Nanobody design against a Rickettsia argasii BNR repeat-like domain protein

The nanobody covers a patch of strands and loops where hydrophobic side chains lie among a few basic ones. The target is a BNR repeat-like domain protein from Rickettsia argasii, possibly a single domain of it. All structures and outcomes here are computed predictions, not assay results.

Target sequence: MSSNPQIFQKGYRGFIQPTLVTGDSQNKIIMLVRPRKTDPLIPTYIHRSMSLDKGIHWNNLEPINLLNPDSAIDAINLSSNTLLLAYNRVINHLKSRNILSLAISYDEGLNYYPIIIKNSIYPEGDIEYSNILSEEYSYPAIIMNPDNNEIHVIYTFNRINLKHKVFQLLPK

Starting nanobody: QVQLVESGGGLVQPGGRLRLSCAASGFTTDNYVLQWYRQSPGTERELVAAIYIGINLVDYGDSVKGRFTISRDNAKTTVYLEMNSLKPEDTATYYCSADHDDVDYWGRGTQVTVSS

Predicted structure:
């Protein structure tokens, strides 16, 4: 027997593309999901659900305090309570997927601290270029290699290429 | 108020090493990033390395990965860039930069010249 954590909310048309991380106990699993919008101008948020029984039952989806432009996300554990989320950061809800960023949570995905990945290669003010190709960073996949503390992020760039970025997690 | 002072630049032969320092002060929280950028005449500014202080995560530009190492001291007031196996194409002005509360701070730069 399983529960259905999906709840239709005003301004949303569902949730898709979940990512799972573990919680602070053996049976606890955290789910983060991409919202789907009914109106591209309405702000929507990443949602979180939790299971205390290894995914048999899930509580209701609740928004976290990170906007999402109807785009894919991915998350990993750095430790039992700490997770790292790859997502598209929204500065202007009319611009989507032009900033790929990371956010860290120290409390099983309840509260997040954004980490802004600097990107100095965007050609600001290039109207003709943005009419042909918008710079888009989408569909991240993130893993941690525990042997060398490397964090790997792979993503789609401008719907044409795959890019690979590696971060090193330093010891404390 | 945030202040960044670079030092350690100079002239070095190919294959040599240098260590750049950025003395950083005036931060009120650990939620910021310190970065090294470089620029040669006629080129765009290039990210060399970054350290995200709150998470202790580091990143490197592709052209320096494996040769350069960013680190900071135990007091967390100085950030270093250890530069090994230097090549003539590493010749540039190197800038220390910080992003804190969406405000960018820049040092004045230090020159690195790699030449025979």
């Amino acid at each position: 027997m399983s529960s259905n954590p999906q709840i239709f909310q005003k301004g949303y048309r569902g949730f898709i593309q979940p990512t799972l991380v573990t919680g602070d106990s053996q049976n606890k699993i955290i789910m983060l999901v991409r919202p789907r919008k009914t109106d591209p101008l309405i702000p929507t948020y990443i949602h979180r659900s939790m299971s205390l029984d290894k995914g048999i039952h899930w509580n209701n989806l609740e928004p976290i305090n990170l906007l999402n432009p109807d785009s894919a996300i991915d998350a990993i554990n750095l430790s039992s309570n700490t997770l790292l989320l790859a997502y598209n950061r929204v500065i202007n809800h009319l611009k989507s997927r032009n900033i790929l960023s990371l956010a860290i949570s120290y409390d099983e995905g309840l509260n997040y601290y954004p980490i802004i990945i600097k990107n100095s290669i965007y050609p600001e003010g290039d109207i003709e270029y943005s009419n042909i190709l918008s710079e888009e960073y989408s569909y991240p996949a993130i893993i941690m290699n525990p042997d060398n503390n490397e964090i790997h992020v792979i993503y789609t760039f401008n719907r044409i290429n795959l890019k690979h970025k590696v971060f090193q997690l330093l010891p404390k | 108020q945030v202040q960044l002072v670079e030092s350690g630049g100079g002239l070095v032969q190919p294959g040599g090493r240098l260590r750049l320092s950025c003395a950083a002060s005036g931060f009120t929280t650990d939620n910021y990033v310190l970065q090294w950028y470089r620029q040669s005449p006629g080129t765009e500014r290039e990210l060399v390395a970054a350290i995200y202080i709150g998470i202790n995560l580091v990143d490197y530009g592709d052209s320096v990965k494996g040769r350069f190492t960013i680190s900071r001291d135990n007091a967390k007031t100085t950030v270093y860039l250890e530069m090994n196996s230097l090549k003539p194409e590493d010749t540039a002005t190197y800038y220390c930069s910080a992003d804190h509360d969406d405000v960018d701070y820049w040092g004045r730069g230090t020159q690195v010249t790699v030449s025979s």

Numbering is sequential along each chain, not by an antibody scheme. Substitutions are always in the binder, and each mutant is compared with the parent, the best design so far.

1. Y52W+V58I+D102Y ranks worse. In the parent's CDR2, Y52 rests on target I115, and V58 pairs its backbone with target Q168, while D102 in CDR3 only grazes the target. The mutant has no reliable pose, so its contacts cannot explain the loss.

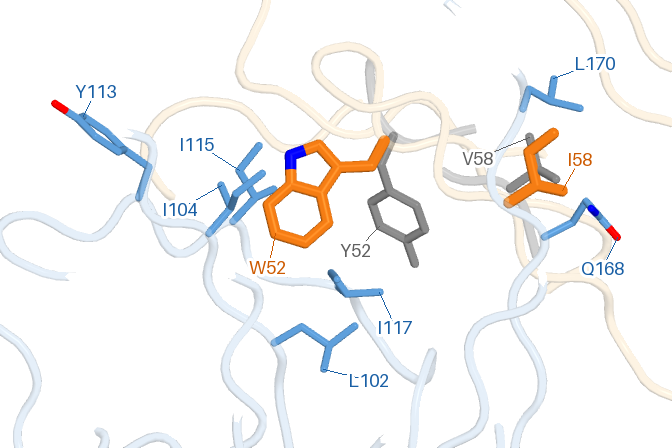
Y52W+V58I near target I115, Q168 and L170, with old side chains gray, new ones orange and target residues blue. The close-ups each come from a single predicted structure, whose polar contacts are dashed; the description keeps to bonds found in a majority of the models.

2. With Y52N+V58T+D101K, the modelled interface deteriorates sharply, and the binder's placement becomes uncertain. D101 has no steady contact to lose. Polar groups replacing the ring against target I115 and the valine against target L170 may cost hydrophobic packing.

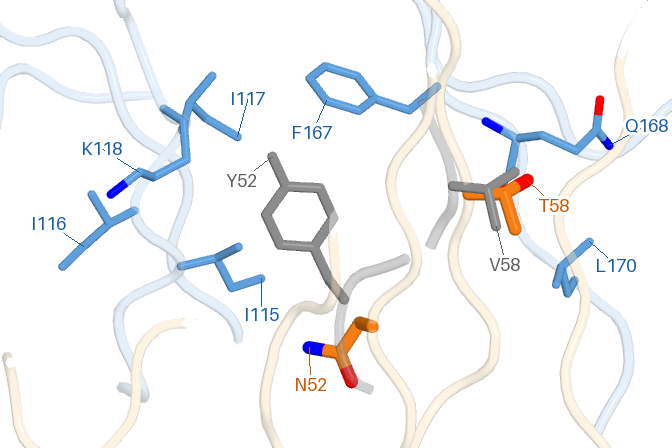
Y52N+V58T laid onto the parent's pose, near target I115, Q168 and L170.

3. G54D+V58I+D59G is expected to hurt badly, and no dependable pose emerges. In CDR2, the parent's G54 backbone hydrogen-bonds to target Y106, while D59 forms a salt bridge with target K165 and leans on F167. Glycine can replace neither D59 contact, one possible cause.

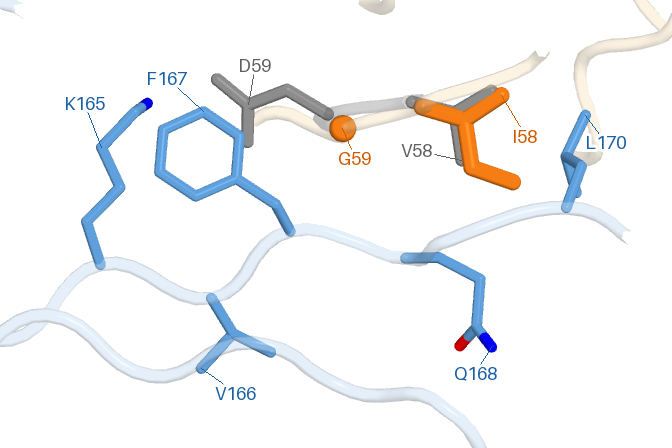
V58I+D59G laid onto the parent's pose, near target K165, F167 and Q168.

4. Y52K+N56Y ranks far worse and cannot be placed with confidence. Lysine brings a charge where the ring meets target I115, plausibly a poor match. The change also removes N56's amide, in a CDR2 residue that touches target L170 and hydrogen-bonds to the P171 backbone.

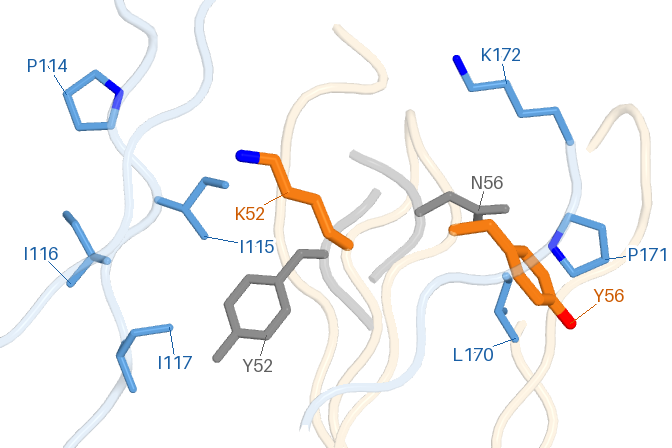
Y52K+N56Y laid onto the parent's pose, near target I115, L170 and P171.

5. L57Y+D99K is expected to be a much weaker binder, with no settled pose. L57 in CDR2 nestles against target F167 and L169, where tyrosine may fit poorly. D99 in CDR3 forms a salt bridge with target K118, which lysine would probably repel.

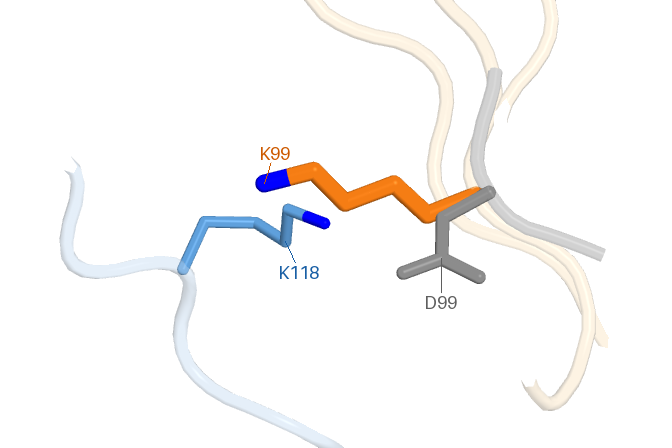
D99K laid onto the parent's pose, near target K118.

6. N56L+D102Y+D104T improves the modelled interface and becomes the parent. L56 keeps the backbone bond to target L170 and now lies against K172 instead of bonding to P171. In CDR3, Y102 packs against and hydrogen-bonds to target R89, which aspartate only brushed. T104 trades a salt bridge with target K118 for a hydrogen bond to the E124 backbone. No substitution can be credited alone.

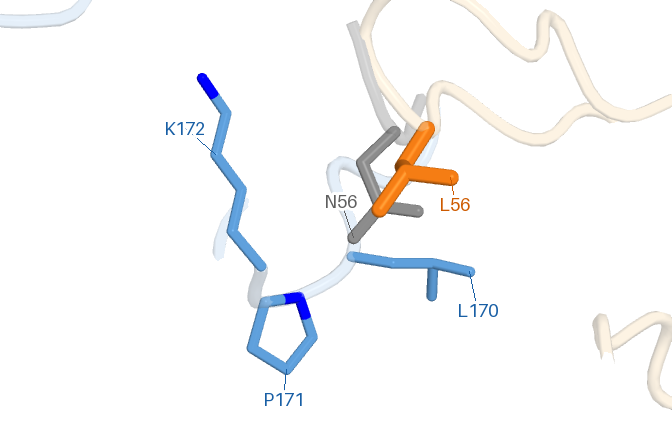
N56L near target L170, P171 and K172.

7. L57A+V58T+Y102N ranks far worse, and its pose is unresolved. Alanine offers little to target F167 and L169, threonine adds polarity beside target L170, and asparagine lacks the ring that covers target R89. Lost packing is a reasonable inference.

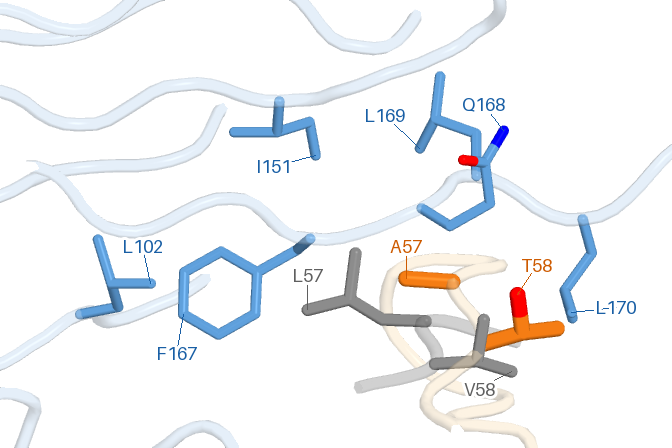
L57A+V58T near target F167, Q168, L169 and L170.

8. V33T+L56G is expected to be a much stronger binder and is carried forward. In CDR1, where V33 has no steady contact, T33 hydrogen-bonds to the target I116 backbone and touches I116 and I117. Its hydroxyl and methyl seem suited to exposed backbone among hydrophobic side chains. G56 gives up target K172 but keeps the L170 backbone bond. The pose shifts: binder N31 reaches target Y106 and Y113, binder A50 meets target I117, and binder I55 leaves target I115. Either substitution may contribute.

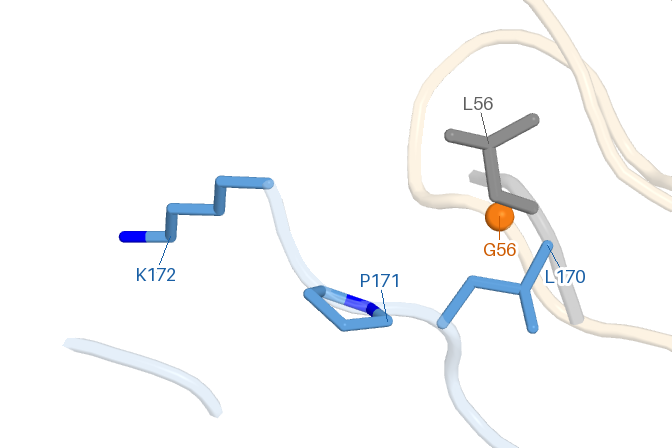
L56G near target L170, P171 and K172.

9. G56K+V58I is expected to hurt considerably. Both residues keep their backbone bonds and touch target L170, but I58 loses valine's packing against target Q168. The pose shifts, and despite new contacts from binder Y52 and I55, the CDR1 hydrogen bonds to target Y106 and I116 disappear, which may explain the decline.

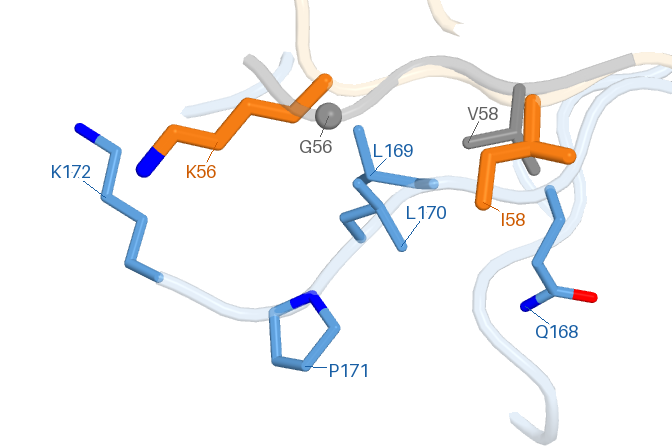
G56K+V58I near target Q168, L170 and K172.

10. The modelled interface deteriorates with L34I+Y52D+V58T. Position 34 in CDR1 has no steady contact either way. D52 still touches target I115 but loses I104, suggesting that a short acid covers this greasy surface poorly. T58 swaps packing against target Q168 for another hydrogen bond to its backbone, and binder N31 loses its bond to target Y106.

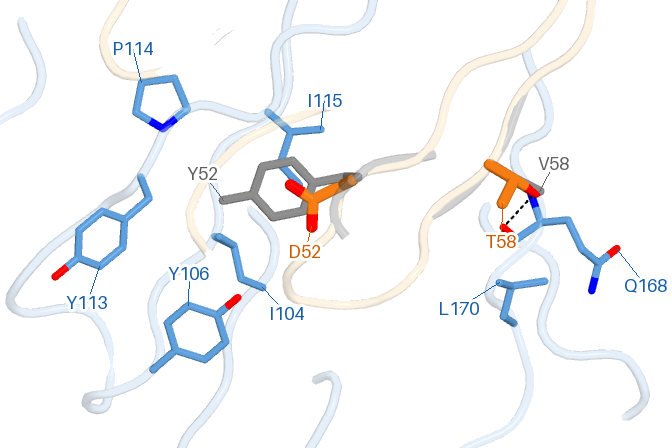
Y52D+V58T near target I104, I115, Q168 and L170.

11. T33N+G56N ranks far worse. N33 keeps the hydrogen bond to target I116 but not the packing against I116 and I117, so that bond alone seems insufficient. N56 adds contact with target L170. Binder Y52 moves from target I104 toward I117 and K118, binder N31 loses its bond to target Y106, and binder A50 leaves target I117.

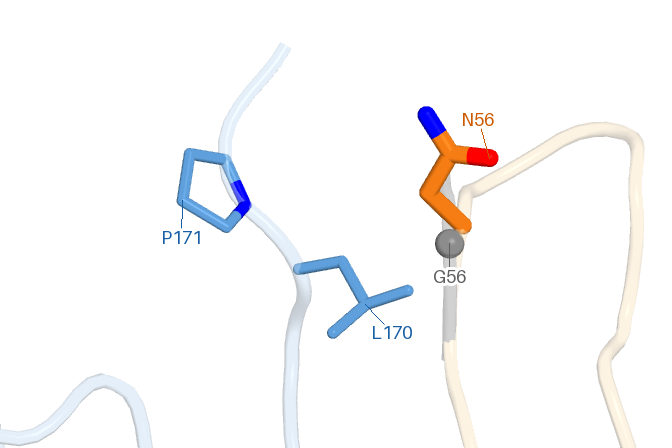
G56N near target L170 and P171.

12. V58P+Y102L is expected to be a far weaker binder. P58 still touches target Q168 and L170, but proline has no backbone NH, and the pairing with Q168 is gone, a likely cause. Y102's faint touch on target R89 gives way to no steady contact, and binder T104 loses a hydrogen bond it makes to target K118 in the parent.

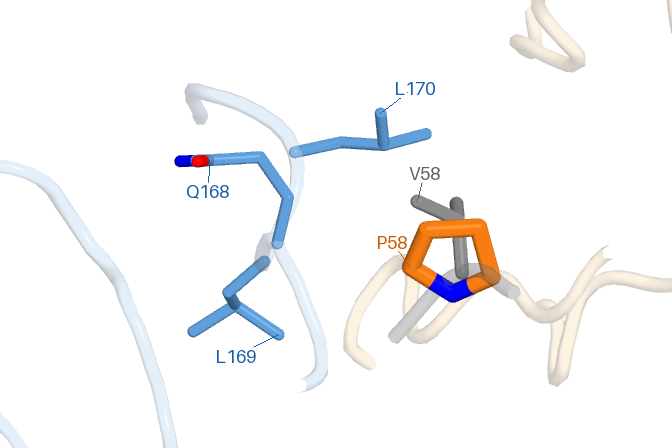
V58P near target Q168, L169 and L170.

13. For I51W+L57Q+V58L, the modelled interface deteriorates greatly, leaving no trustworthy pose. I51 in CDR2 hardly reaches target L170, whereas L57 sits among target I115, I151, F167 and L169. Glutamine probably suits that hydrophobic cluster poorly, though the other substitutions may share the blame.

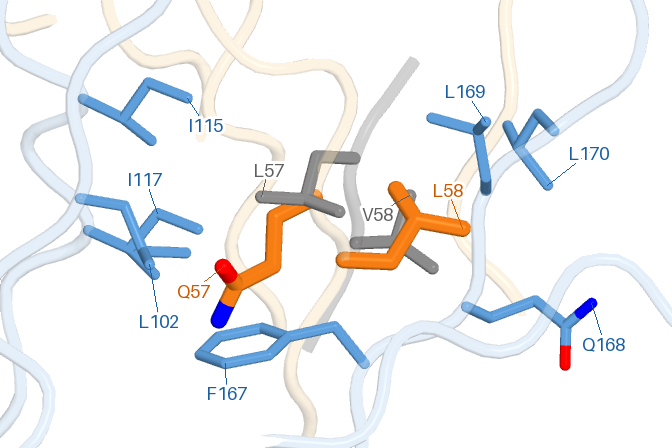
L57Q+V58L laid onto the parent's pose, near target I115, F167, L169 and L170.

14. Y52F+G56D is expected to help and becomes the parent. F52 retains tyrosine's contacts with target I104 and I115, so the hydroxyl appears dispensable. D56 keeps the backbone bond to target L170 and adds packing there, but so do K56 and N56 in poorer mutants, so this does not explain the gain. Binder N31 now also lies against target Y106, and binder Y102 against target P114.

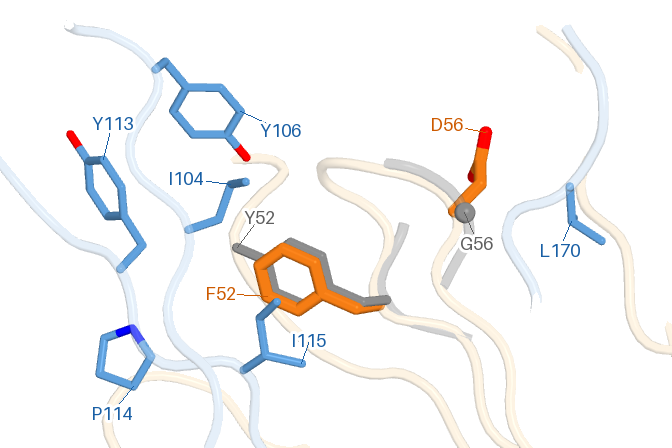
Y52F+G56D near target I104, I115 and L170.

15. F52W+D59L+Y102L ranks about level with the parent, which stays. The pose is different. W52 keeps target I104 and I115 and adds packing and a hydrogen bond at Y113. L59 forfeits the salt bridge to target K165 but touches F167 and L169. L102 leaves target I116, meets N65, L66 and P114, and bonds to R89 through its backbone. Gains and losses may cancel.

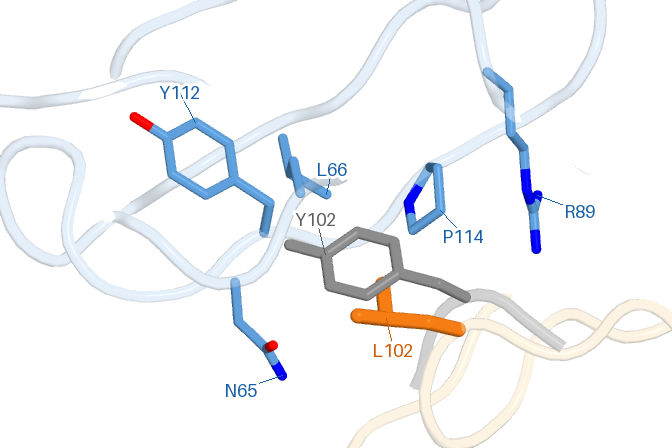
Y102L with the parent laid onto the new pose, near target N65, L66, R89 and P114.

16. F52I+V58D+D99E is expected to hurt severely, and the pose is no longer well defined. The mutant removes the ring against target I104 and I115, puts a charge beside target L170, and lengthens the acid that meets target I116 and K118. Any of these could be responsible.

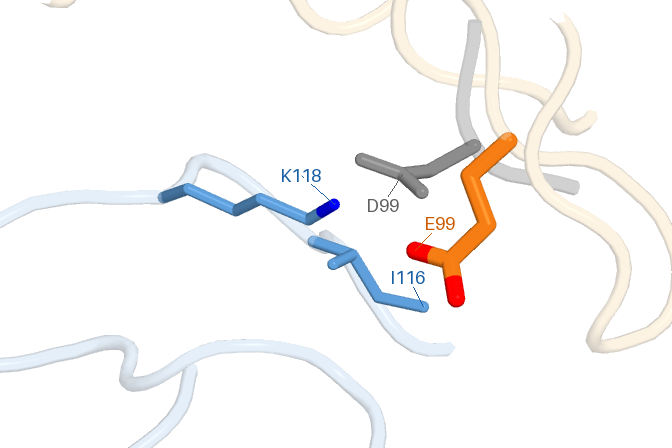
D99E laid onto the parent's pose, near target I116 and K118.

17. T33I+I55V ranks much worse. I33 touches target I115 and I116 but loses I117 and lacks a hydroxyl for the I116 backbone. In CDR2, the shorter V55 keeps target I104 and Y106 but exchanges L169 for L78. Binder A50, F52 and L57 lose contact with target I117, I104 and I115 respectively, suggesting looser packing, although F52 gains I116.

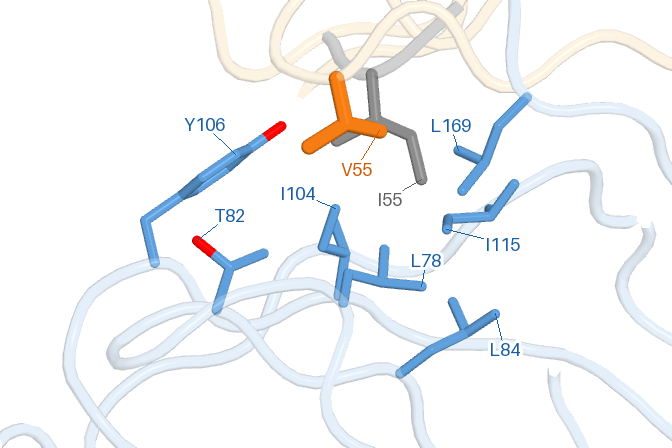
I55V near target L78, I104, Y106 and L169.

The best design is mutant 14, which differs from the start by V33T+Y52F+N56D+D102Y+D104T. It is expected to be a far stronger binder, and its interface is predicted with confidence.

Final nanobody: QVQLVESGGGLVQPGGRLRLSCAASGFTTDNYTLQWYRQSPGTERELVAAIFIGIDLVDYGDSVKGRFTISRDNAKTTVYLEMNSLKPEDTATYYCSADHDYVTYWGRGTQVTVSS

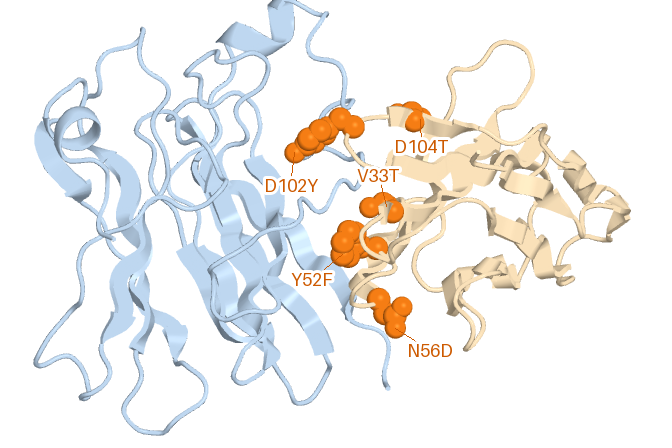
The whole final complex, with the target pale blue, the binder pale orange and side chains that differ from the start as orange spheres.

The predictions favor a CDR2 that pairs its backbone with target Q168 and L170 through positions 58 and 56, while covering the hydrophobic surface of target I104, I115, F167 and L169. That means an aromatic ring at 52, with I55, L57 and V58 retained. Position 56 accepts varied side chains, with aspartate in the best design. In CDR1, they favor threonine at 33, which both bonds to and packs against target I116, supported by N31 at target Y106. Around the edge, binder D59 and D99 meet target K165 and K118, binder Y102 covers target R89, and binder T104 bonds to target K118.

The predictions disfavor polar or charged residues at 52, replacing T33, L57 or D99, and every substitution tried at 58, with proline also breaking the backbone pairing. Because substitutions always come in groups, each single-position preference remains an inference.